Student: How does a nanobody grip a site that mixes greasy helix side chains with polar groups and an exposed strand edge?

Tutor: It needs nonpolar surfaces that fit, and partners for the polar groups it covers. Our target is tropomodulin-2-like from Anneissia japonica, possibly a single domain. Every structure and outcome here is a model's prediction, not a lab result.

Student: These are the starting sequences, each numbered sequentially rather than by an antibody scheme.

Target: MEPENNLDVDKALKQVQENDPELTSLNMNNIKNIPIPTLISLSEALHKNTHLKTLSMASTDLTDRIAKALGEAIEANTALTCLNLESNFITGTGIQAIMKALLNNETLSELRIANQ

Nanobody: QVQLVETGGGLVQAGGSLRLSCATSGFDISIWFAGWYRQAPGKERELVASILSDGTTNYADSVKGRFTISRDNAKNTISLEMNSLKPDDTAVYYCNIWPEDGVLYRNWGQGTQVTVSS

Predicted complex (target, then binder):
């Protein structure tokens, strides 16, 4: 079975940016080659989004640059409860940024980041 | 439940040294991340040192070169060796860990007080 993810990433980004109350779970797993500016824009949009509870980005070739941007978002975001970053390329530097951000976040309850 | 017990704090003169220890217990865990944090009165808690399961360490700029984090998996302990202590290092020190099961553990221990006099 080949896992396919046919998500329209640009549409999803716009929904997050617009704080769409109907988008509460976003699954981006297995989507490769997402442009870095799109990933940065998604991370920035999370700062003020109040509806997205679950964000999954497993196997999306993420690196420390995006992990740091997500850390900054986690620090400000109060809606997200589950973040999955498994099977990416995040090193200790990116992990540090996220764990530092978690000191100021009280709402995230699950962070999956194994298999880097 | 994971339990964290910090020990080794005390009163020391500037330039002195202390070694903090964090005993972890409560269940069989695979520790992916371990960190030492500190909180001075009226300030926010900050991460000062961390160690990953592969041995990678990281330090806050304010303690780099003076503090060393280490772990002993056989004894389930995380240690922080603090040298060249300054009055600005005065704080309650806490350890925390992140097991691989994904659930964020936000239960802090009582911490251990470090007081550095000038």
């Amino acid at each position: 079975m080949e896992p396919e993810n046919n998500l329209d990433v640009d549409k999803a980004l716009k929904q997050v940016q617009e704080n769409d109350p109907e988008l509460t779970s976003l699954n981006m797993n297995n989507i490769k080659n997402i442009p870095i500016p799109t990933l940065i824009s998604l991370s920035e949009a999370l700062h003020k989004n109040t509806h997205l509870k679950t964000l999954s980005m497993a196997s999306t070739d993420l690196t420390d640059r995006i992990a740091k941007a997500l850390g900054e978002a986690i620090e400000a975001n109060t809606a997200l409860t589950c973040l999955n970053l498994e099977s990416n390329f995040i090193t200790g530097t990116g992990i540090q940024a996220i764990m530092k951000a978690l000191l100021n976040n009280e709402t995230l309850s699950e962070l999956r980041i194994a298999n880097q | 439940q994971v339990q964290l017990v910090e020990t080794g704090g005390g009163l020391v003169q500037a330039g002195g040294s202390l070694r903090l220890s964090c005993a972890t217990s409560g269940f069989d865990i695979s520790i992916w991340f371990a960190g030492w944090y500190r909180q001075a009165p009226g300030k926010e808690r900050e991460l000062v040192a961390s160690i990953l399961s592969d041995g990678t360490t990281n330090y806050a700029d304010s303690v780099k070169g003076r503090f060393t984090i280490s772990r002993d998996n056989a004894k389930n302990t995380i240690s922080l060796e603090m040298n060249s202590l300054k009055p600005d290092d005065t704080a309650v020190y806490y350890c925390n860990i992140w097991p691989e099961d994904g659930v964020l553990y936000r239960n802090w221990g009582q911490g251990t007080q470090v007081t550095v006099s000038s």

Where do they meet?

Tutor: The binder's Phe33, Leu52 and Trp98 cover the target's Ile95, Met99 and Leu111, while framework Tyr37 and Trp108 meet its Leu103. CDR3 hydrogen-bonds to the target's backbone. Each step mutates the binder and is compared with the reference, the best design so far.

Student: Is Leu104 to Ile, in CDR3, predicted to be better, worse or the same?

Tutor: About the same, so the reference stays. Isoleucine keeps the backbone bond to the target's Ser109 and the contacts with Leu102, Leu108 and Leu111, adding Glu110. Either branched side chain seems to suit this greasy patch.

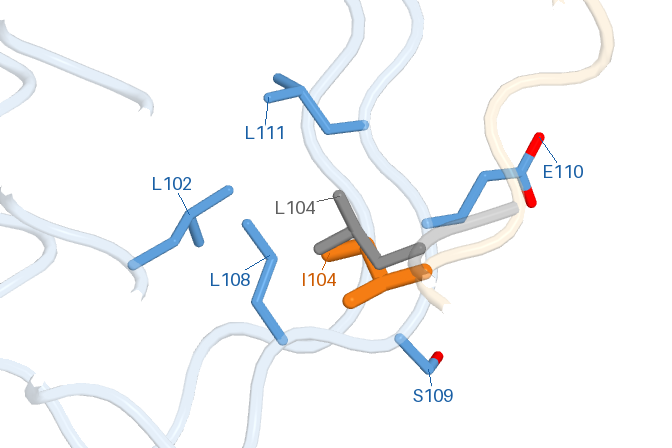
Leu104 to Ile, with the old side chain gray, the new one orange, and target residues including Leu102, Leu108 and Leu111 blue. Only one of the repeated predictions is pictured each time, with dashes for its possible hydrogen bonds; the description keeps to bonds found in a majority of the models.

Student: Does Asn58 to Gly, in CDR2, raise, lower or preserve predicted binding?

Tutor: It raises it, and becomes the reference. Asparagine rests against the target's Gln96, whereas glycine only grazes Gly92 and Gln96. Removing the side chain may let the helix sit more comfortably.

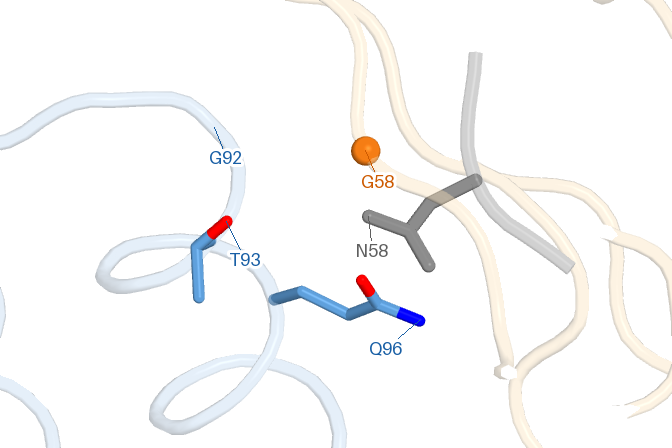
Asn58 to Gly beside the target's Gly92, Thr93 and Gln96.

Student: Is expected binding lower or higher after Phe33 to Tyr in CDR1, Gly102 to Pro in CDR3, and Leu104 to Ile?

Tutor: Higher, and all three carry forward. Tyrosine keeps the target's Met99 but loses Ile113. Proline retains the backbone bond to Leu111 and adds contact with Glu110 and Arg112, perhaps also stiffening the loop. Isoleucine behaves as before. No single mutation can take the credit.

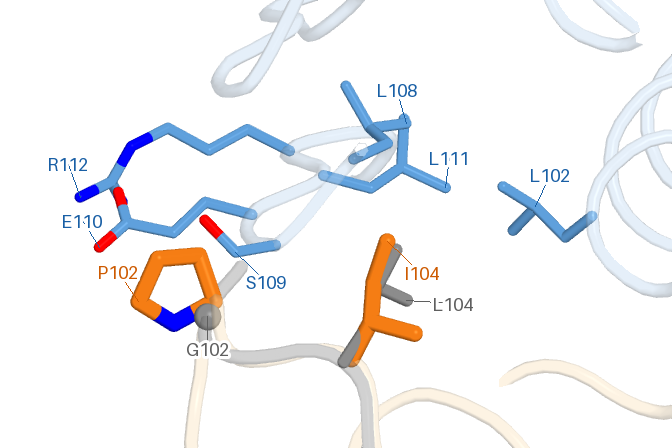
Leu104 to Ile and Gly102 to Pro along the target's Leu108 through Arg112.

Student: What's the predicted outcome of Ser50 to Leu, in CDR2?

Tutor: A reduction. Serine hydrogen-bonds to the target's Gln96. Leucine touches Ile95 and Gln96 but has no hydroxyl to offer, and greasy contact seems a poor substitute.

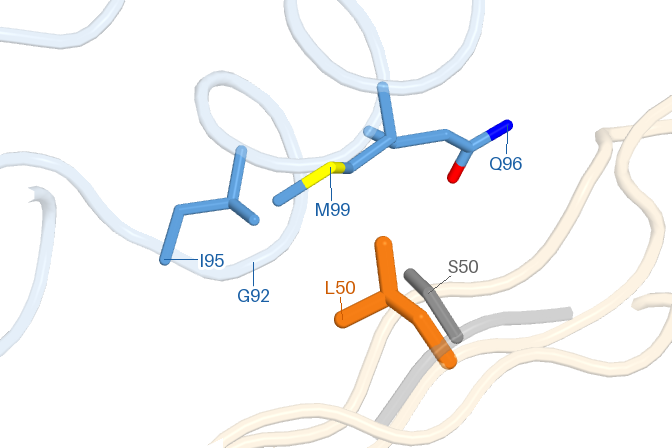
Ser50 to Leu near the target's Ile95 and Gln96.

Student: Does Thr56 to His, also in CDR2, come out better, worse or the same in the model?

Tutor: Worse. Threonine skims the target's Thr91 and Gly92, while histidine reaches Ile95 and Gln116. The binder's Arg45 loses the target's Leu103, so the ring may shift the fit.

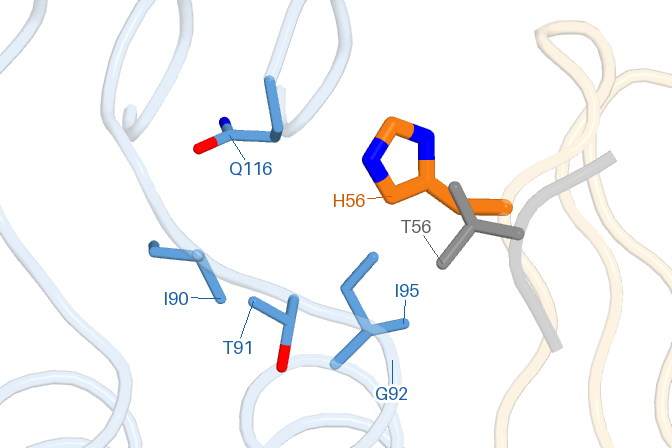
Thr56 to His near the target's Thr91, Ile95 and Gln116.

Student: What do Tyr33 to Pro, Leu52 to Tyr in CDR2, and Pro102 to Ala together do to computed binding?

Tutor: They lower it sharply. Position 33 loses the target's Met99, and position 102 loses its bond to Leu111 and its hold on Glu110 and Arg112. Tyr52 still reaches Ile95, but the binder's bonds to Gln96 disappear. The damage could have several sources.

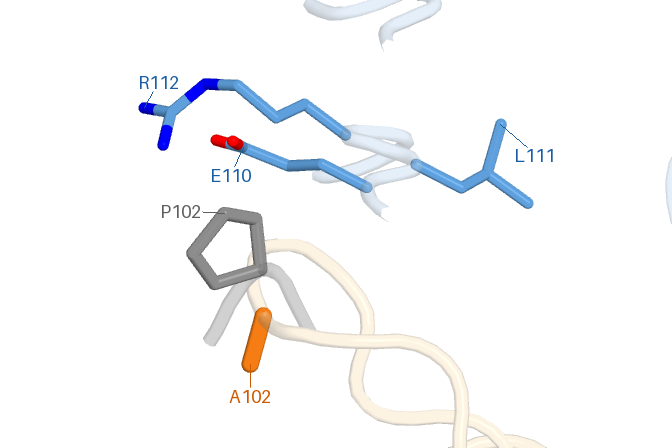
Pro102 to Ala beside the target's Glu110, Leu111 and Arg112.

Student: Is predicted binding lower or higher with Leu52 to Arg alone?

Tutor: Far lower. Leucine nestles against the target's Ile95, which arginine hardly meets. The binder's Trp32 and Tyr33 pick up Ile95, but framework contacts farther along the helix vanish. A long, charged side chain probably suits this nonpolar spot badly.

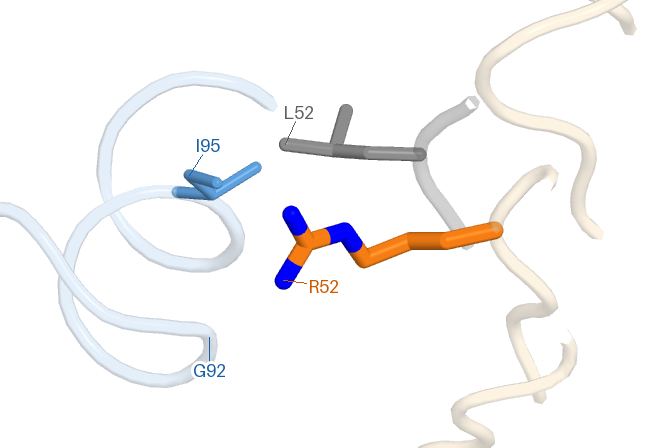
Leu52 to Arg near the target's Gly92 and Ile95.

Student: What outcome is expected from Leu52 to Met, Thr56 to Ser, and Val103 to Pro in CDR3?

Tutor: A large reduction. Methionine keeps the target's Ile95, and the other two positions remain marginal. However, the binder loses the bonds from Ser50 to Gln96 and from Pro102 to Leu111. The new proline might distort CDR3, but it isn't tested alone.

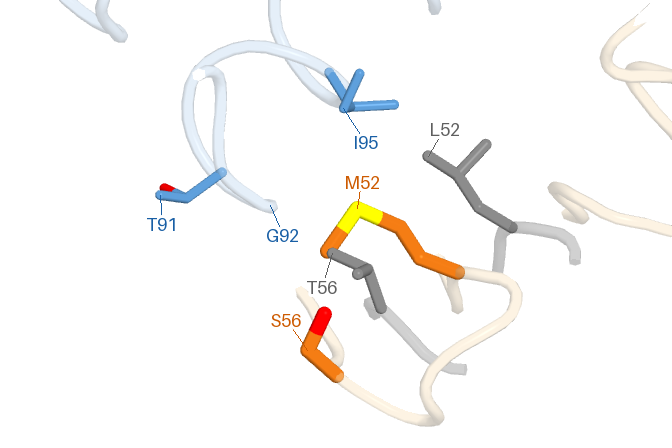
Leu52 to Met and Thr56 to Ser near the target's Thr91, Gly92 and Ile95.

Student: Are Tyr33 to His, Gly58 to Ser and Ile104 to Ser together predicted to be better, worse or the same?

Tutor: Far worse, and the model cannot place the binder reliably, so the new contacts are unknown. Plausibly, more polar residues cover the target's Met99 and leucine patch poorly.

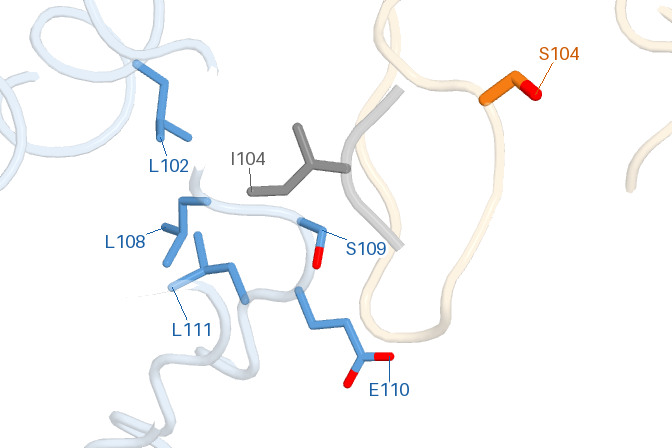
Ile104 to Ser, laid onto the earlier design's pose, beside the target's Leu102, Leu108 and Leu111.

Student: Do Tyr33 to Met, Leu52 to Phe, and Arg106 to Lys in CDR3 raise, lower or preserve modelled binding?

Tutor: They lower it greatly, again without a trustworthy pose. In the reference, Arg106 bonds to the target's Asn105 and the backbone of Leu108. Lysine keeps the charge but lacks arginine's broad bonding group. The changes facing Met99 and Ile95 could matter just as much.

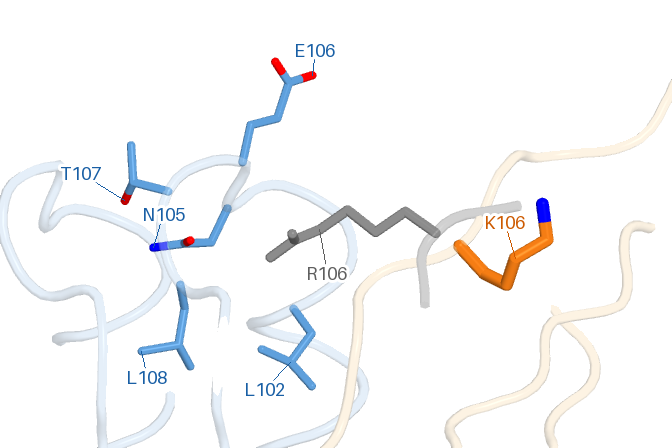
Arg106 to Lys near the target's Asn105, Glu106 and Leu108.

Student: Which way does predicted binding move with Ser50 to Gly, Leu52 to Glu and Tyr59 to Phe, all in CDR2?

Tutor: Far down. Positions 50 and 59 both lose hydrogen bonds to the target's Gln96. Glutamate still touches Ile95, but puts a charge against a nonpolar side chain. Either change in chemistry could hurt.

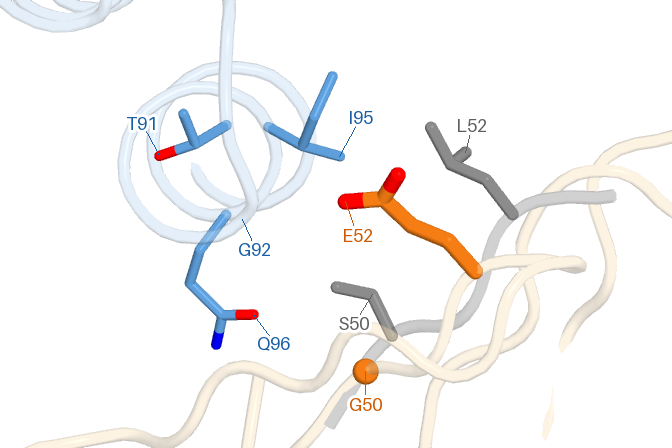
Leu52 to Glu and Ser50 to Gly near the target's Ile95 and Gln96.

Student: What's the computed outcome of Gly58 to Gln?

Tutor: A large reduction. Glutamine presses on the target's Gly92 and Gln96, while Ser50's bond and framework contacts with Met99 and Leu103 are lost. Like the original asparagine, it may wedge the surfaces apart.

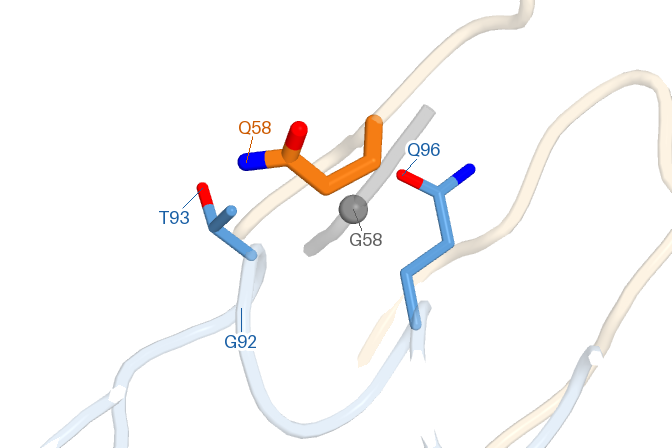
Gly58 to Gln beside the target's Gly92, Thr93 and Gln96.

Student: Is Thr57 to Ile, in CDR2, expected to be better, worse or the same?

Tutor: Better, and it joins the reference. Both residues only brush the target's Gly92, so direct contact doesn't explain it. Ser50 gains a backbone hydrogen bond with the target's Gln96, suggesting an indirect effect on CDR2's shape.

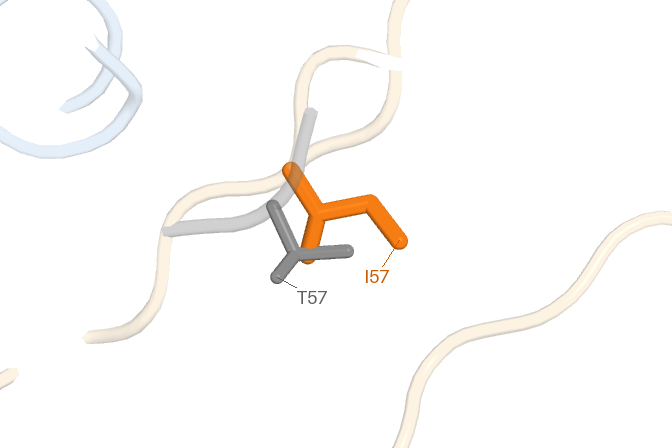
Thr57 to Ile, with no target residue close enough to be drawn.

Student: How do Thr56 to Asn, Gly58 to Ser and Tyr59 to Thr affect predicted binding?

Tutor: They lower it steeply. Position 56 lets go of the target's Thr91, and position 59 stays peripheral. Ser58 gains a bond to Gln96, but Ser50 loses its own. This fits crowding at position 58, without isolating it.

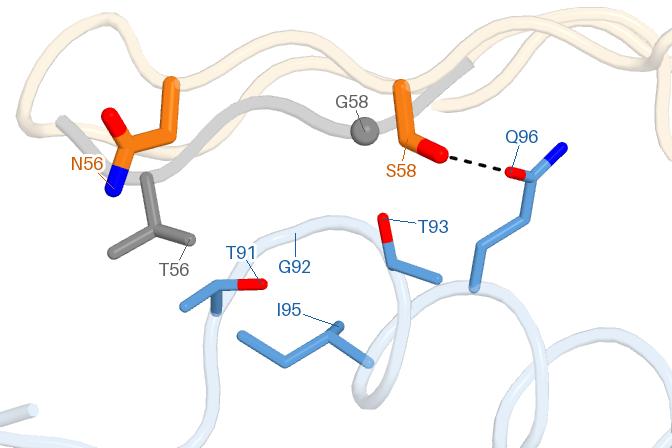
Gly58 to Ser and Thr56 to Asn near the target's Thr91, Gly92 and Gln96.

Student: Is modelled binding lower or higher after Tyr33 to Trp?

Tutor: Much lower. Both rings lie against the target's Met99, though Ser50's backbone bond with Gln96 goes. Tryptophan may be too bulky, but the contacts hardly explain so large a drop.

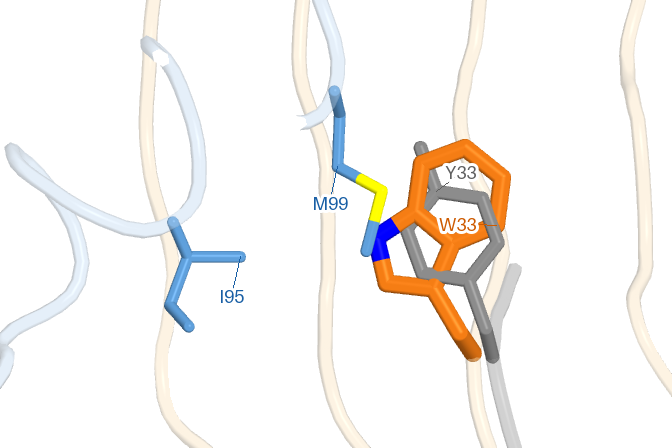
Tyr33 to Trp near the target's Ile95 and Met99.

Student: What outcome is predicted for Pro102 to Leu?

Tutor: A reduction. Leucine keeps the bond to the target's Leu111 and touches Arg112, but loses Glu110. The binder's Asp101 no longer sits near the target's like-charged Glu86, which evidently doesn't compensate. Proline's compact, rigid ring may fit this strand better.

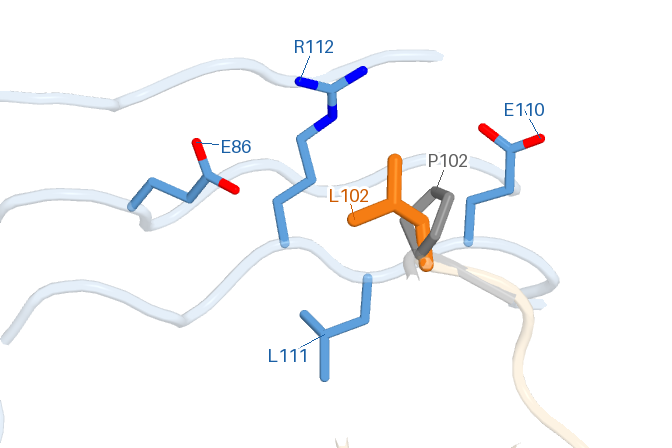
Pro102 to Leu near the target's Glu86, Glu110, Leu111 and Arg112.

Student: Is Ser50 to Gly alone predicted to be better, worse or the same?

Tutor: Far worse. The bonds to the target's Gln96 vanish, as does Arg106's bond to its Asn105. Since leucine also falls short, serine's small, polar side chain seems to matter.

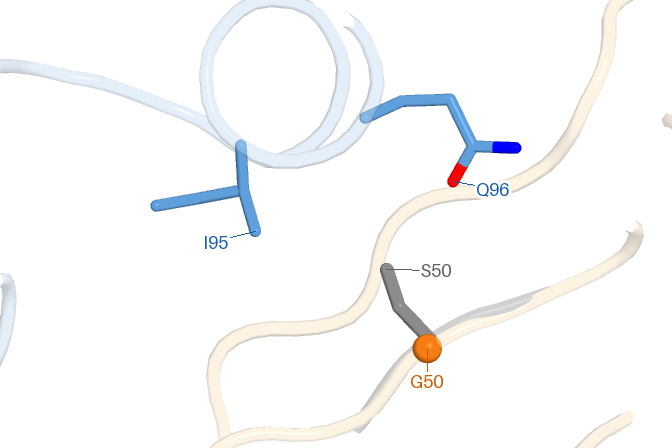
Ser50 to Gly beside the target's Ile95 and Gln96.

Student: Which design is best overall?

Tutor: The one carrying Phe33 to Tyr, Thr57 to Ile, Asn58 to Gly, Gly102 to Pro and Leu104 to Ile. It is predicted to bind far better than the start, with a confidently modelled interface.

Final nanobody: QVQLVETGGGLVQAGGSLRLSCATSGFDISIWYAGWYRQAPGKERELVASILSDGTIGYADSVKGRFTISRDNAKNTISLEMNSLKPDDTAVYYCNIWPEDPVIYRNWGQGTQVTVSS

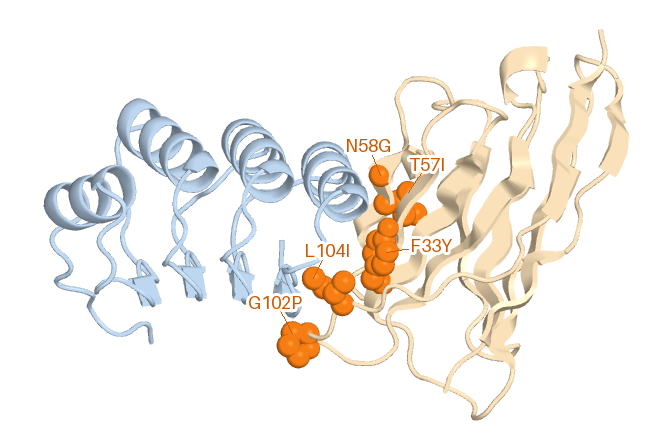
The whole final complex, with the target pale blue, the binder pale orange, and side chains that differ from the start as orange spheres.

Student: So what does this target want?

Tutor: The predictions favor nonpolar cover for its helix: the binder's Leu52 on Ile95, Tyr33 and Trp98 on Met99, and Tyr37 and Trp108 on Leu103, though those last three binder residues are never varied. The target's Gln96 favors a small hydrogen-bonding partner at position 50, with glycine at 58 leaving room and isoleucine at 57 apparently helping indirectly.

In CDR3, they favor proline at 102 and isoleucine or leucine at 104, backbone-bonded to the target's Leu111 and Ser109, with Arg106 bonding around its Asn105. They argue against charge at 52, a side chain at 58, tryptophan at 33, histidine at 56, and any added contact that costs Ser50 its hold on the target's Gln96.